The target is the copper chaperone CopZ from Clostridium.

Target sequence: MEKIHYEVSGIINSDRKTKIKNSLDKIGGVQKVEVDVARGTVDVNFNTPATSEVIEQSIEKQGCIILN

Starting nanobody (VHH), numbered sequentially along the chain: EVQLVESGGGLVQPGRSLTLSCAASGSIDASLRTGWYRQAPGKQRELVAAILLDNTGYADSVKGRFTISRDNAKNSIYLQMNSLRPEDTALYYCARRNSEGWSAFYWGQGTQVTVSS

This is the structural model for those sequences.
Amino acid sequence: MEKIHYEVSGIINSDRKTKIKNSLDKIGGVQKVEVDVARGTVDVNFNTPATSEVIEQSIEKQGCIILN
Amino acid sequence: EVQLVESGGGLVQPGRSLTLSCAASGSIDASLRTGWYRQAPGKQRELVAAILLDNTGYADSVKGRFTISRDNAKNSIYLQMNSLRPEDTALYYCARRNSEGWSAFYWGQGTQVTVSS
């Protein structure tokens, strides 16, 4: 089980949060996704076959910017 | 292949301003993350500011002082740096997400910013 914390710009409302969560939930191996609109964070727990690269691509495809 | 060329660096006193420019050899695709990174001697390269579509993001250390912008007509991005401090001293790089390898970036050669009395 791997855990990653992302500081993200562009999570501006609950609609964007829902799109991020739905996108990440579709990735095989992703176990838990927490998106905090007020803090601008995304926390992901995952196993193989999911990778940090695929997760990060999915976040950026929603127009969000990973700061860390 | 995209070539990125930074300019606008220099030696300035604390509290002054500089504007960095990054010219791209082709159209800047707004759907690909583009931004500014910096590396001081002995430190790891760090994100300064990035732009993606209409969204911008900044490192905490520069929020409120630096502004990133994009000019699609000039195929350029800019970094306006206000209230410069000695800790902003670094080699500043322009970088753009590589469309062929999502995790990869094209990098410029960098422009030096030195903030000293």

All structures and binding outcomes here are computed predictions, not measurements.

The first design changes binder Ala50 to Phe, in CDR2, and is predicted to lose much of the starting nanobody's affinity. Ala50 rests against target Ile65, whereas the Phe variant finds no reliable binding position. The ring is probably too large for a space that suits a methyl group. The starting sequence remains the parent, meaning the best design so far and the base for the next substitution.

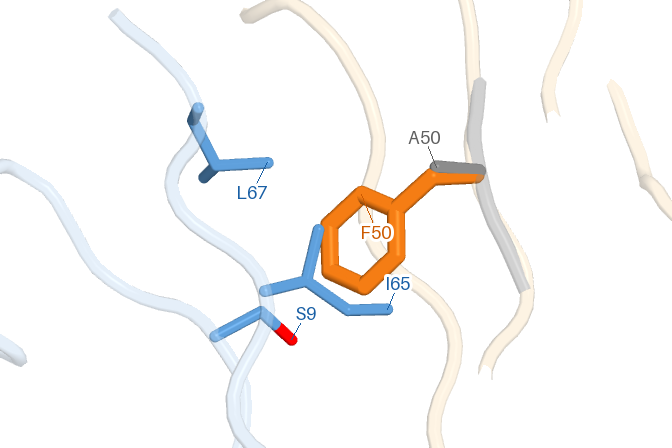
Ala50 to Phe, overlaid on the parent's pose, with the old side chain in gray, the new one in orange and target Ser9, Ile65 and Leu67 in blue. These views use one predicted model apiece and draw its polar contacts as dashes; some don't hold up in repeat predictions, and the text doesn't count them.

Per the model, changing Gly57 to Ser in CDR2 moves binding sharply downward from the parent. Gly57 only grazes target Ser9, Ile65 and Leu67, yet with Ser the complex cannot be modelled with confidence. The backbone may lie too close to the target to accept a side chain easily, or it may need a shape that favors glycine. Gly57 stays.

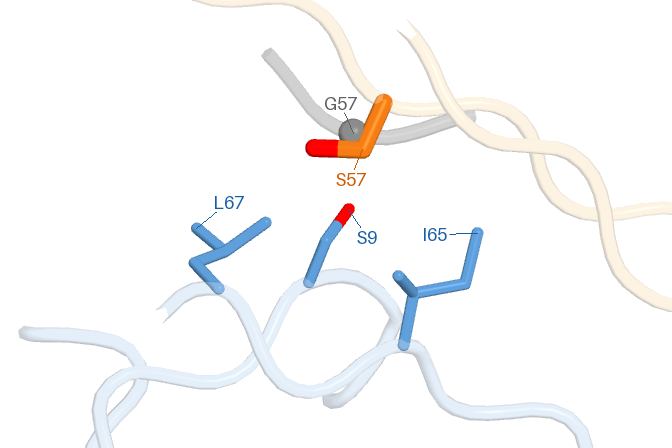
Gly57 to Ser, with target Ser9, Ile65 and Leu67.

For Ser103 to Ala, in CDR3, the prediction is a gain in affinity. Ser103 both hydrogen-bonds to target Glu53 and lies against it, while Ala keeps only the packing. A hydrogen bond can be worth little when its partners must give up water to form it, which may be why the hydroxyl is dispensable. This design becomes the parent.

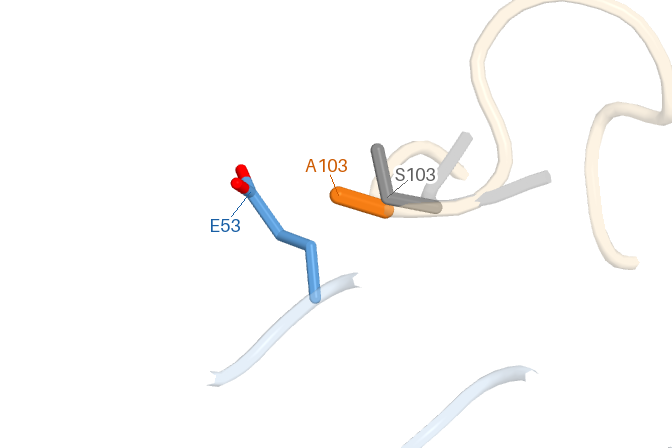
Ser103 to Ala, with target Glu53.

The design with Arg33 to Leu, in CDR1, is expected to gain affinity for the target. Arg33 lies against target Glu60, forms a salt bridge with it and hydrogen-bonds to the backbone of target Ile66. Leu gives up the polar interactions, stays against Glu60 and adds contact with target Ile65. A compact nonpolar side chain beside Ile65 seems to be worth more than a flexible charged one that is costly to bury. Leu33 is carried forward along with Ala103.

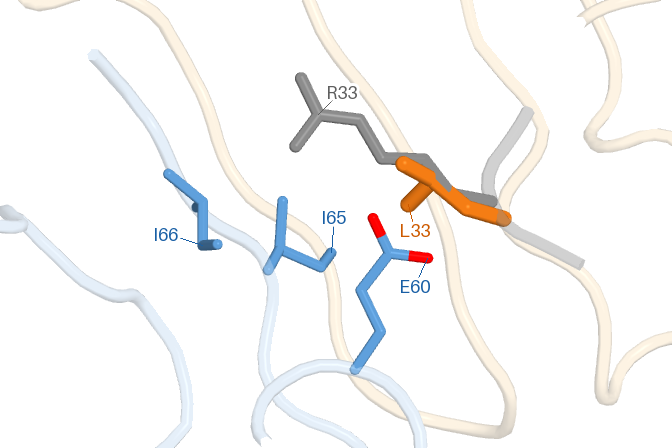
Arg33 to Leu, with target Glu60, Ile65 and Ile66.

After Tyr58 to Ile, in CDR2, modelled binding falls relative to the parent. Both side chains make only marginal contact with target Leu67, so the contacts do not explain the loss. The parent keeps Tyr58.

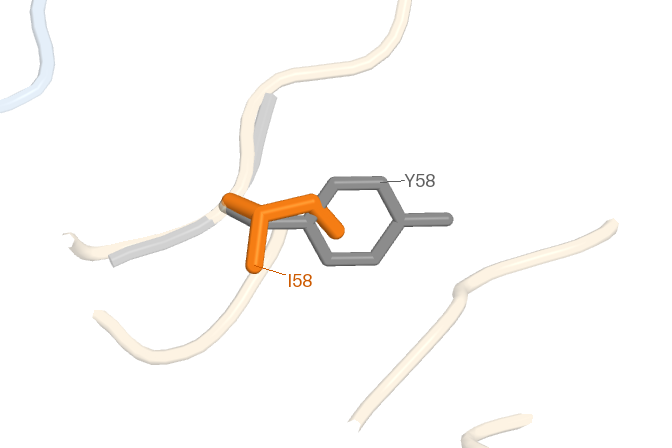
Tyr58 to Ile, with no target residue near enough to be drawn.

The forecast for Leu33 to Tyr is a large loss in affinity. Leu33 fits against target Glu60 and Ile65, but the Tyr design yields no dependable complex. A long, rigid ring probably cannot settle into the space that Leu fills, and the substitution is dropped.

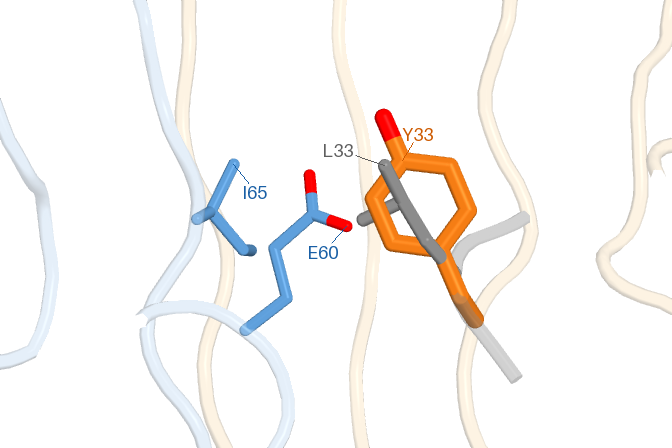
Leu33 to Tyr, with target Glu60 and Ile65.

The Gly57 to Ala design is predicted to bind less tightly than the parent. The new methyl group packs against target Ile65, which Gly only brushes, but binder Leu47 in the framework loses its contact with target Leu67. This suggests that even a small side chain shifts the two surfaces, gaining a local contact at the expense of one nearby. Gly57 is retained.

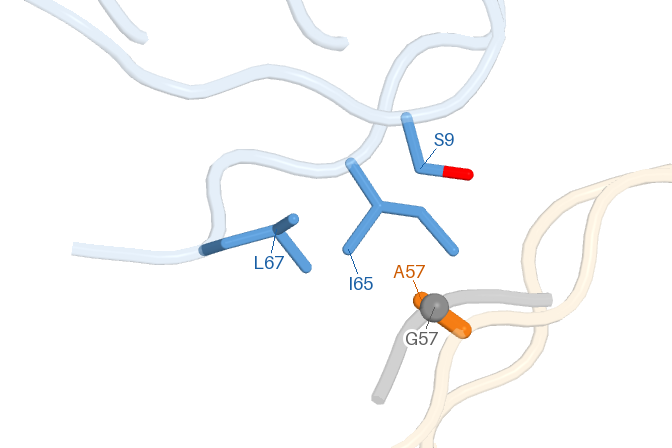
Gly57 to Ala, with target Ser9, Ile65 and Leu67.

Per the model, Thr56 to Trp in CDR2 moves binding downward. Position 56 hydrogen-bonds to target Ser9 through its own backbone, and that bond survives the substitution. The large indole gains no contact, though the cause of the loss is not evident from the interface. Thr56 stays.

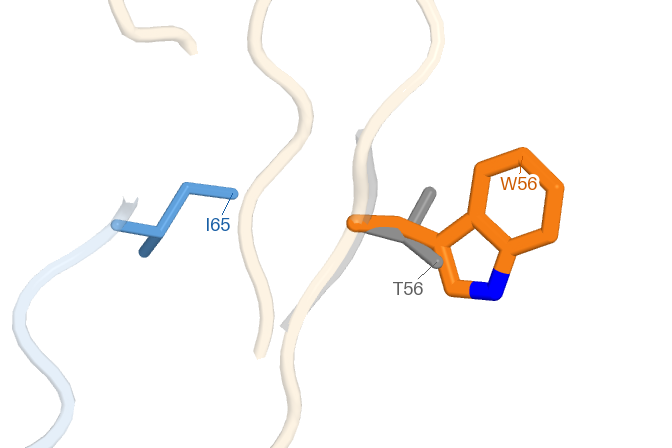
Thr56 to Trp, with target Ile65.

For Ala104 to Gly, in CDR3, the expected result is a loss in affinity. Neither residue makes lasting contact with the target, but in the Gly design binder Trp102 loses a hydrogen bond to target Glu60. Glycine allows more backbone motion, so Ala104 may help indirectly by steadying the loop that presents Trp102. The parent is unchanged.

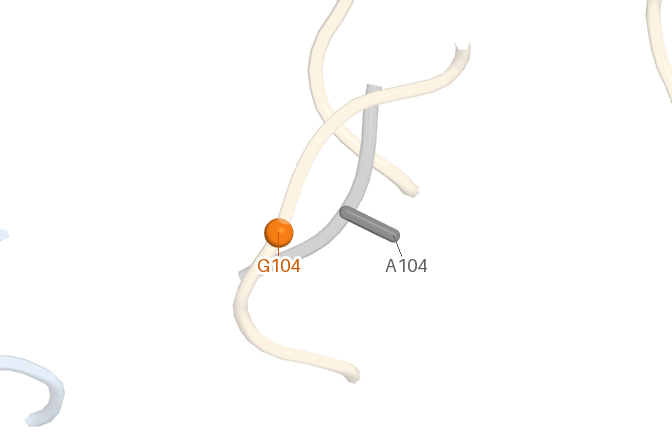
Ala104 to Gly, with no target residue close enough to show.

The design with Gly101 to Asp, also in CDR3, is predicted to gain affinity. Position 101 has no consistent contact with the target before or after, so the contacts offer no explanation. One possibility is that replacing glycine restricts the loop in a useful shape. Asp101 joins Leu33 and Ala103 in the new parent.

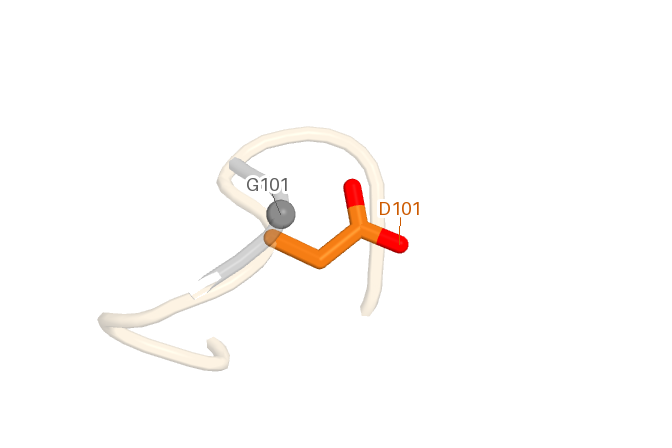
Gly101 to Asp, with no target residue near enough to appear.

After Tyr58 to Leu, computed binding stays about level with the parent. Leu, like Tyr, only skims target Leu67. The aromatic ring therefore looks unnecessary, and the earlier loss with Ile may reflect its branching next to the backbone, which Tyr and Leu both lack. With no clear gain, Tyr58 is kept.

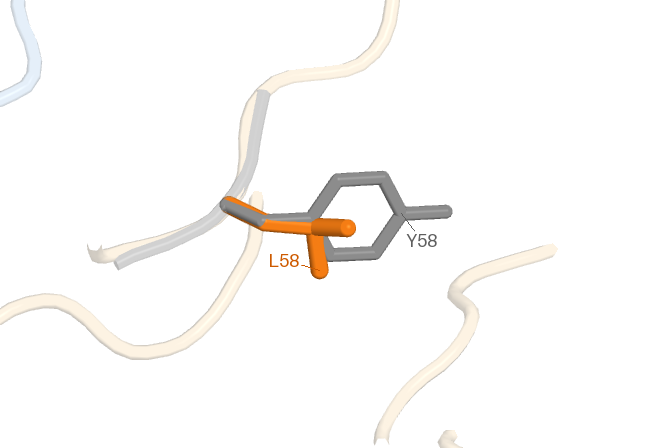
Tyr58 to Leu, with no target residue close enough to be drawn.

The prediction for Gly57 to Asp is a large loss in affinity. In place of glycine's light contact with target Ser9, Ile65 and Leu67, there is no well-defined binding arrangement. Ala, Ser and Asp all fare worse than Gly, and the larger, polar Ser and Asp do the most harm. That pattern fits a tight spot beside a mostly nonpolar patch, and Gly57 again stays.

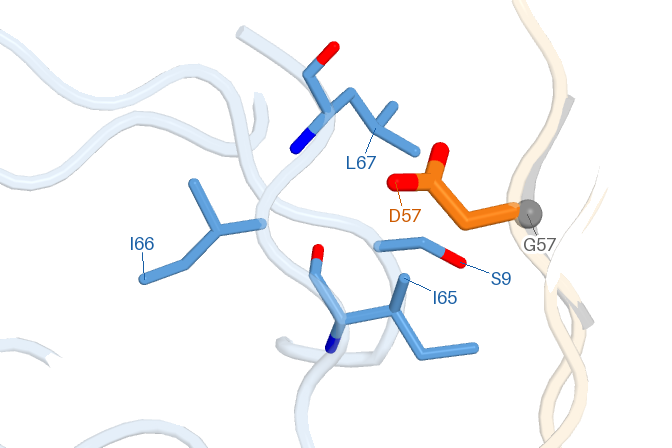
Gly57 to Asp, overlaid on the parent's pose, with target Ser9, Ile65, Ile66 and Leu67.

The design with Arg97 to Tyr, in CDR3, is expected to lose a great deal of affinity. Arg97 forms a salt bridge with target Glu60, and the Tyr design cannot be placed reliably on the target. With Arg33 already replaced, this substitution removes the remaining positive partner of Glu60. The lost charge is a likely cause, although the ring's shape may also contribute. Arg97 is retained.

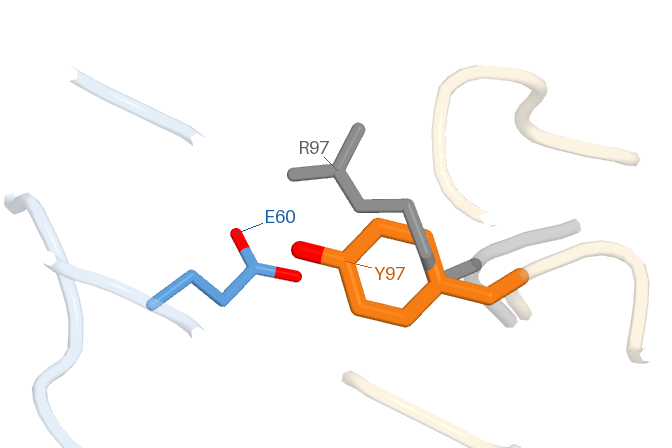
Arg97 to Tyr, overlaid on the parent's pose, with target Glu60.

Leu33 to Tyr is tried again, now on the parent carrying Asp101, and modelled binding moves steeply downward. This time Tyr33 can be placed, but it makes only glancing contact with target Glu60 and Ile65, where Leu packs closely. The larger side chain gives poorer contact, which supports a mismatch in shape. Leu33 stays.

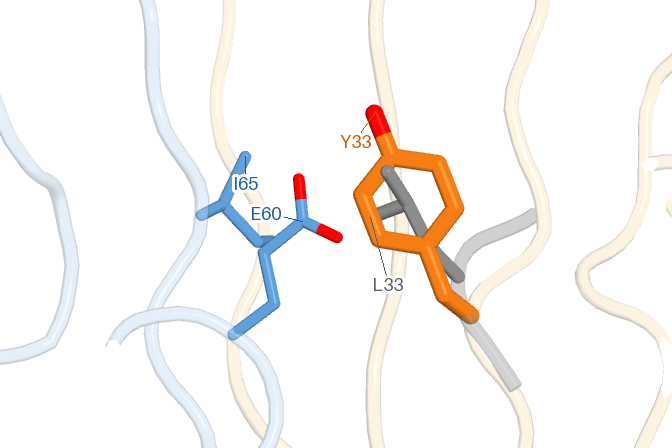
Leu33 to Tyr, shown with target Glu60 and Ile65.

For Trp102 to Ala, in CDR3, the model points to a large loss in affinity. Trp102 lies across target Gln57 and Glu60, both on a helix, while Ala reaches only Gln57. The broad indole probably covers a stretch of helix surface that a methyl group cannot. The parent keeps Trp102.

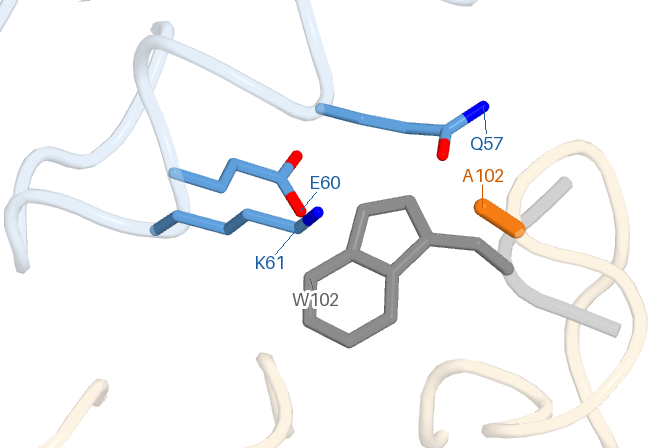
Trp102 to Ala, with target Gln57, Glu60 and Lys61.

The design with Asn55 to Trp, in CDR2, is predicted to bind far more weakly than the parent. Asn55 hydrogen-bonds to the backbone of target Ser9 and Gly63 and to the Ser9 side chain, and it also rests on target Ile65. With Trp, no convincing complex emerges. A small amide can both donate and accept hydrogen bonds between these target loops, whereas an indole probably neither fits nor reproduces the network. Asn55 is kept.

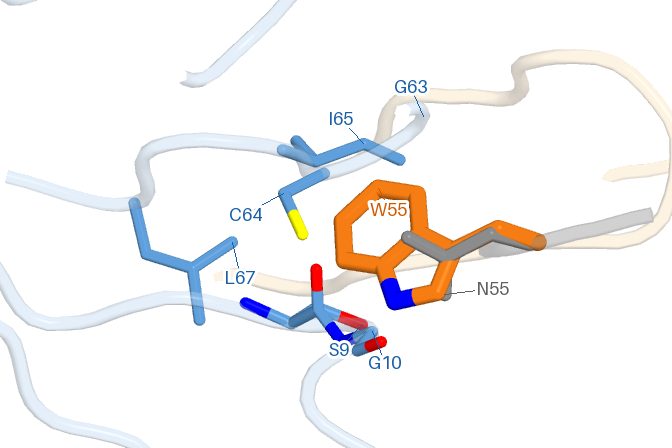
Asn55 to Trp, overlaid on the parent's pose, with target Ser9, Gly10, Gly63, Cys64, Ile65 and Leu67.

Per the model, Ala50 to Tyr takes binding far below that of the parent. The close fit of Ala50 against target Ile65 gives way to a complex with no trustworthy orientation. Tyr and Phe behave alike here, which points to the bulk of the ring more than to the hydroxyl. Ala50 stays.

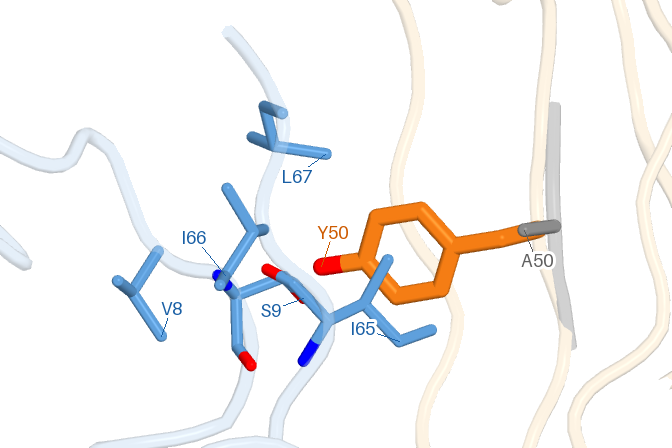
Ala50 to Tyr, overlaid on the parent's pose, with target Val8, Ser9, Ile65, Ile66 and Leu67.

The best design overall combines Arg33 to Leu, Gly101 to Asp and Ser103 to Ala. It is predicted to bind far better than the starting nanobody, and its interface is modelled with confidence.

Final sequence: EVQLVESGGGLVQPGRSLTLSCAASGSIDASLLTGWYRQAPGKQRELVAAILLDNTGYADSVKGRFTISRDNAKNSIYLQMNSLRPEDTALYYCARRNSEDWAAFYWGQGTQVTVSS

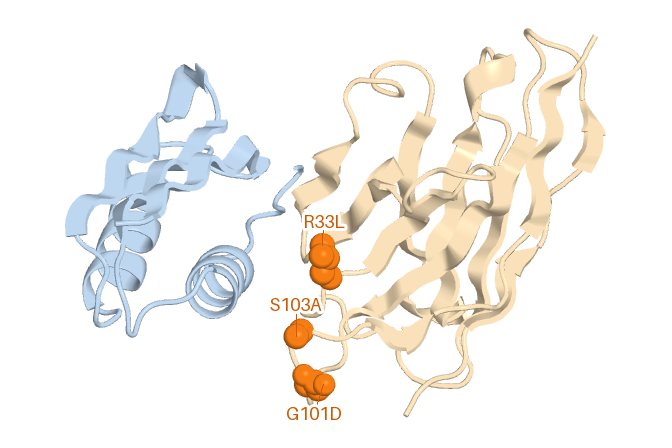
The whole final complex, with the target in pale blue, the binder in pale orange and the side chains that differ from the start as orange spheres.

Against CopZ, the predictions favor a close nonpolar fit over the loop that carries target Ile65 and Leu67. Binder Leu33, Ala50 and Leu52 gather around Ile65, and framework Leu47 covers Leu67, although Leu47 and Leu52 are untested by substitution. Size appears to matter as much as hydrophobicity. Position 33 does better with Leu than with Arg or Tyr, position 50 with Ala than with an aromatic ring, and position 57 with Gly than with any side chain tried.

Around that patch, the predictions favor a few specific partners. Binder Asn55 supplies a small amide for target Ser9 and Gly63, and the backbone of Thr56 also bonds to Ser9. On the target helix, Glu60 is met by the positive charge of binder Arg97 and by the broad ring of Trp102, which also covers target Gln57. Other polar contacts can be given up, as the predicted gains from replacing binder Arg33 and Ser103 show. In CDR3, Ala is preferred to Ser at 103, and Asp101 and Ala104 are each preferred to glycine despite having no steady contact with the target.

The binder substitutions to avoid, by these predictions, are aromatic rings at 33, 50, 55 and 97, a side chain at 57, and trimming Trp102 to Ala. Trp at 56, Ile at 58 and Gly at 104 carry smaller but clear predicted costs.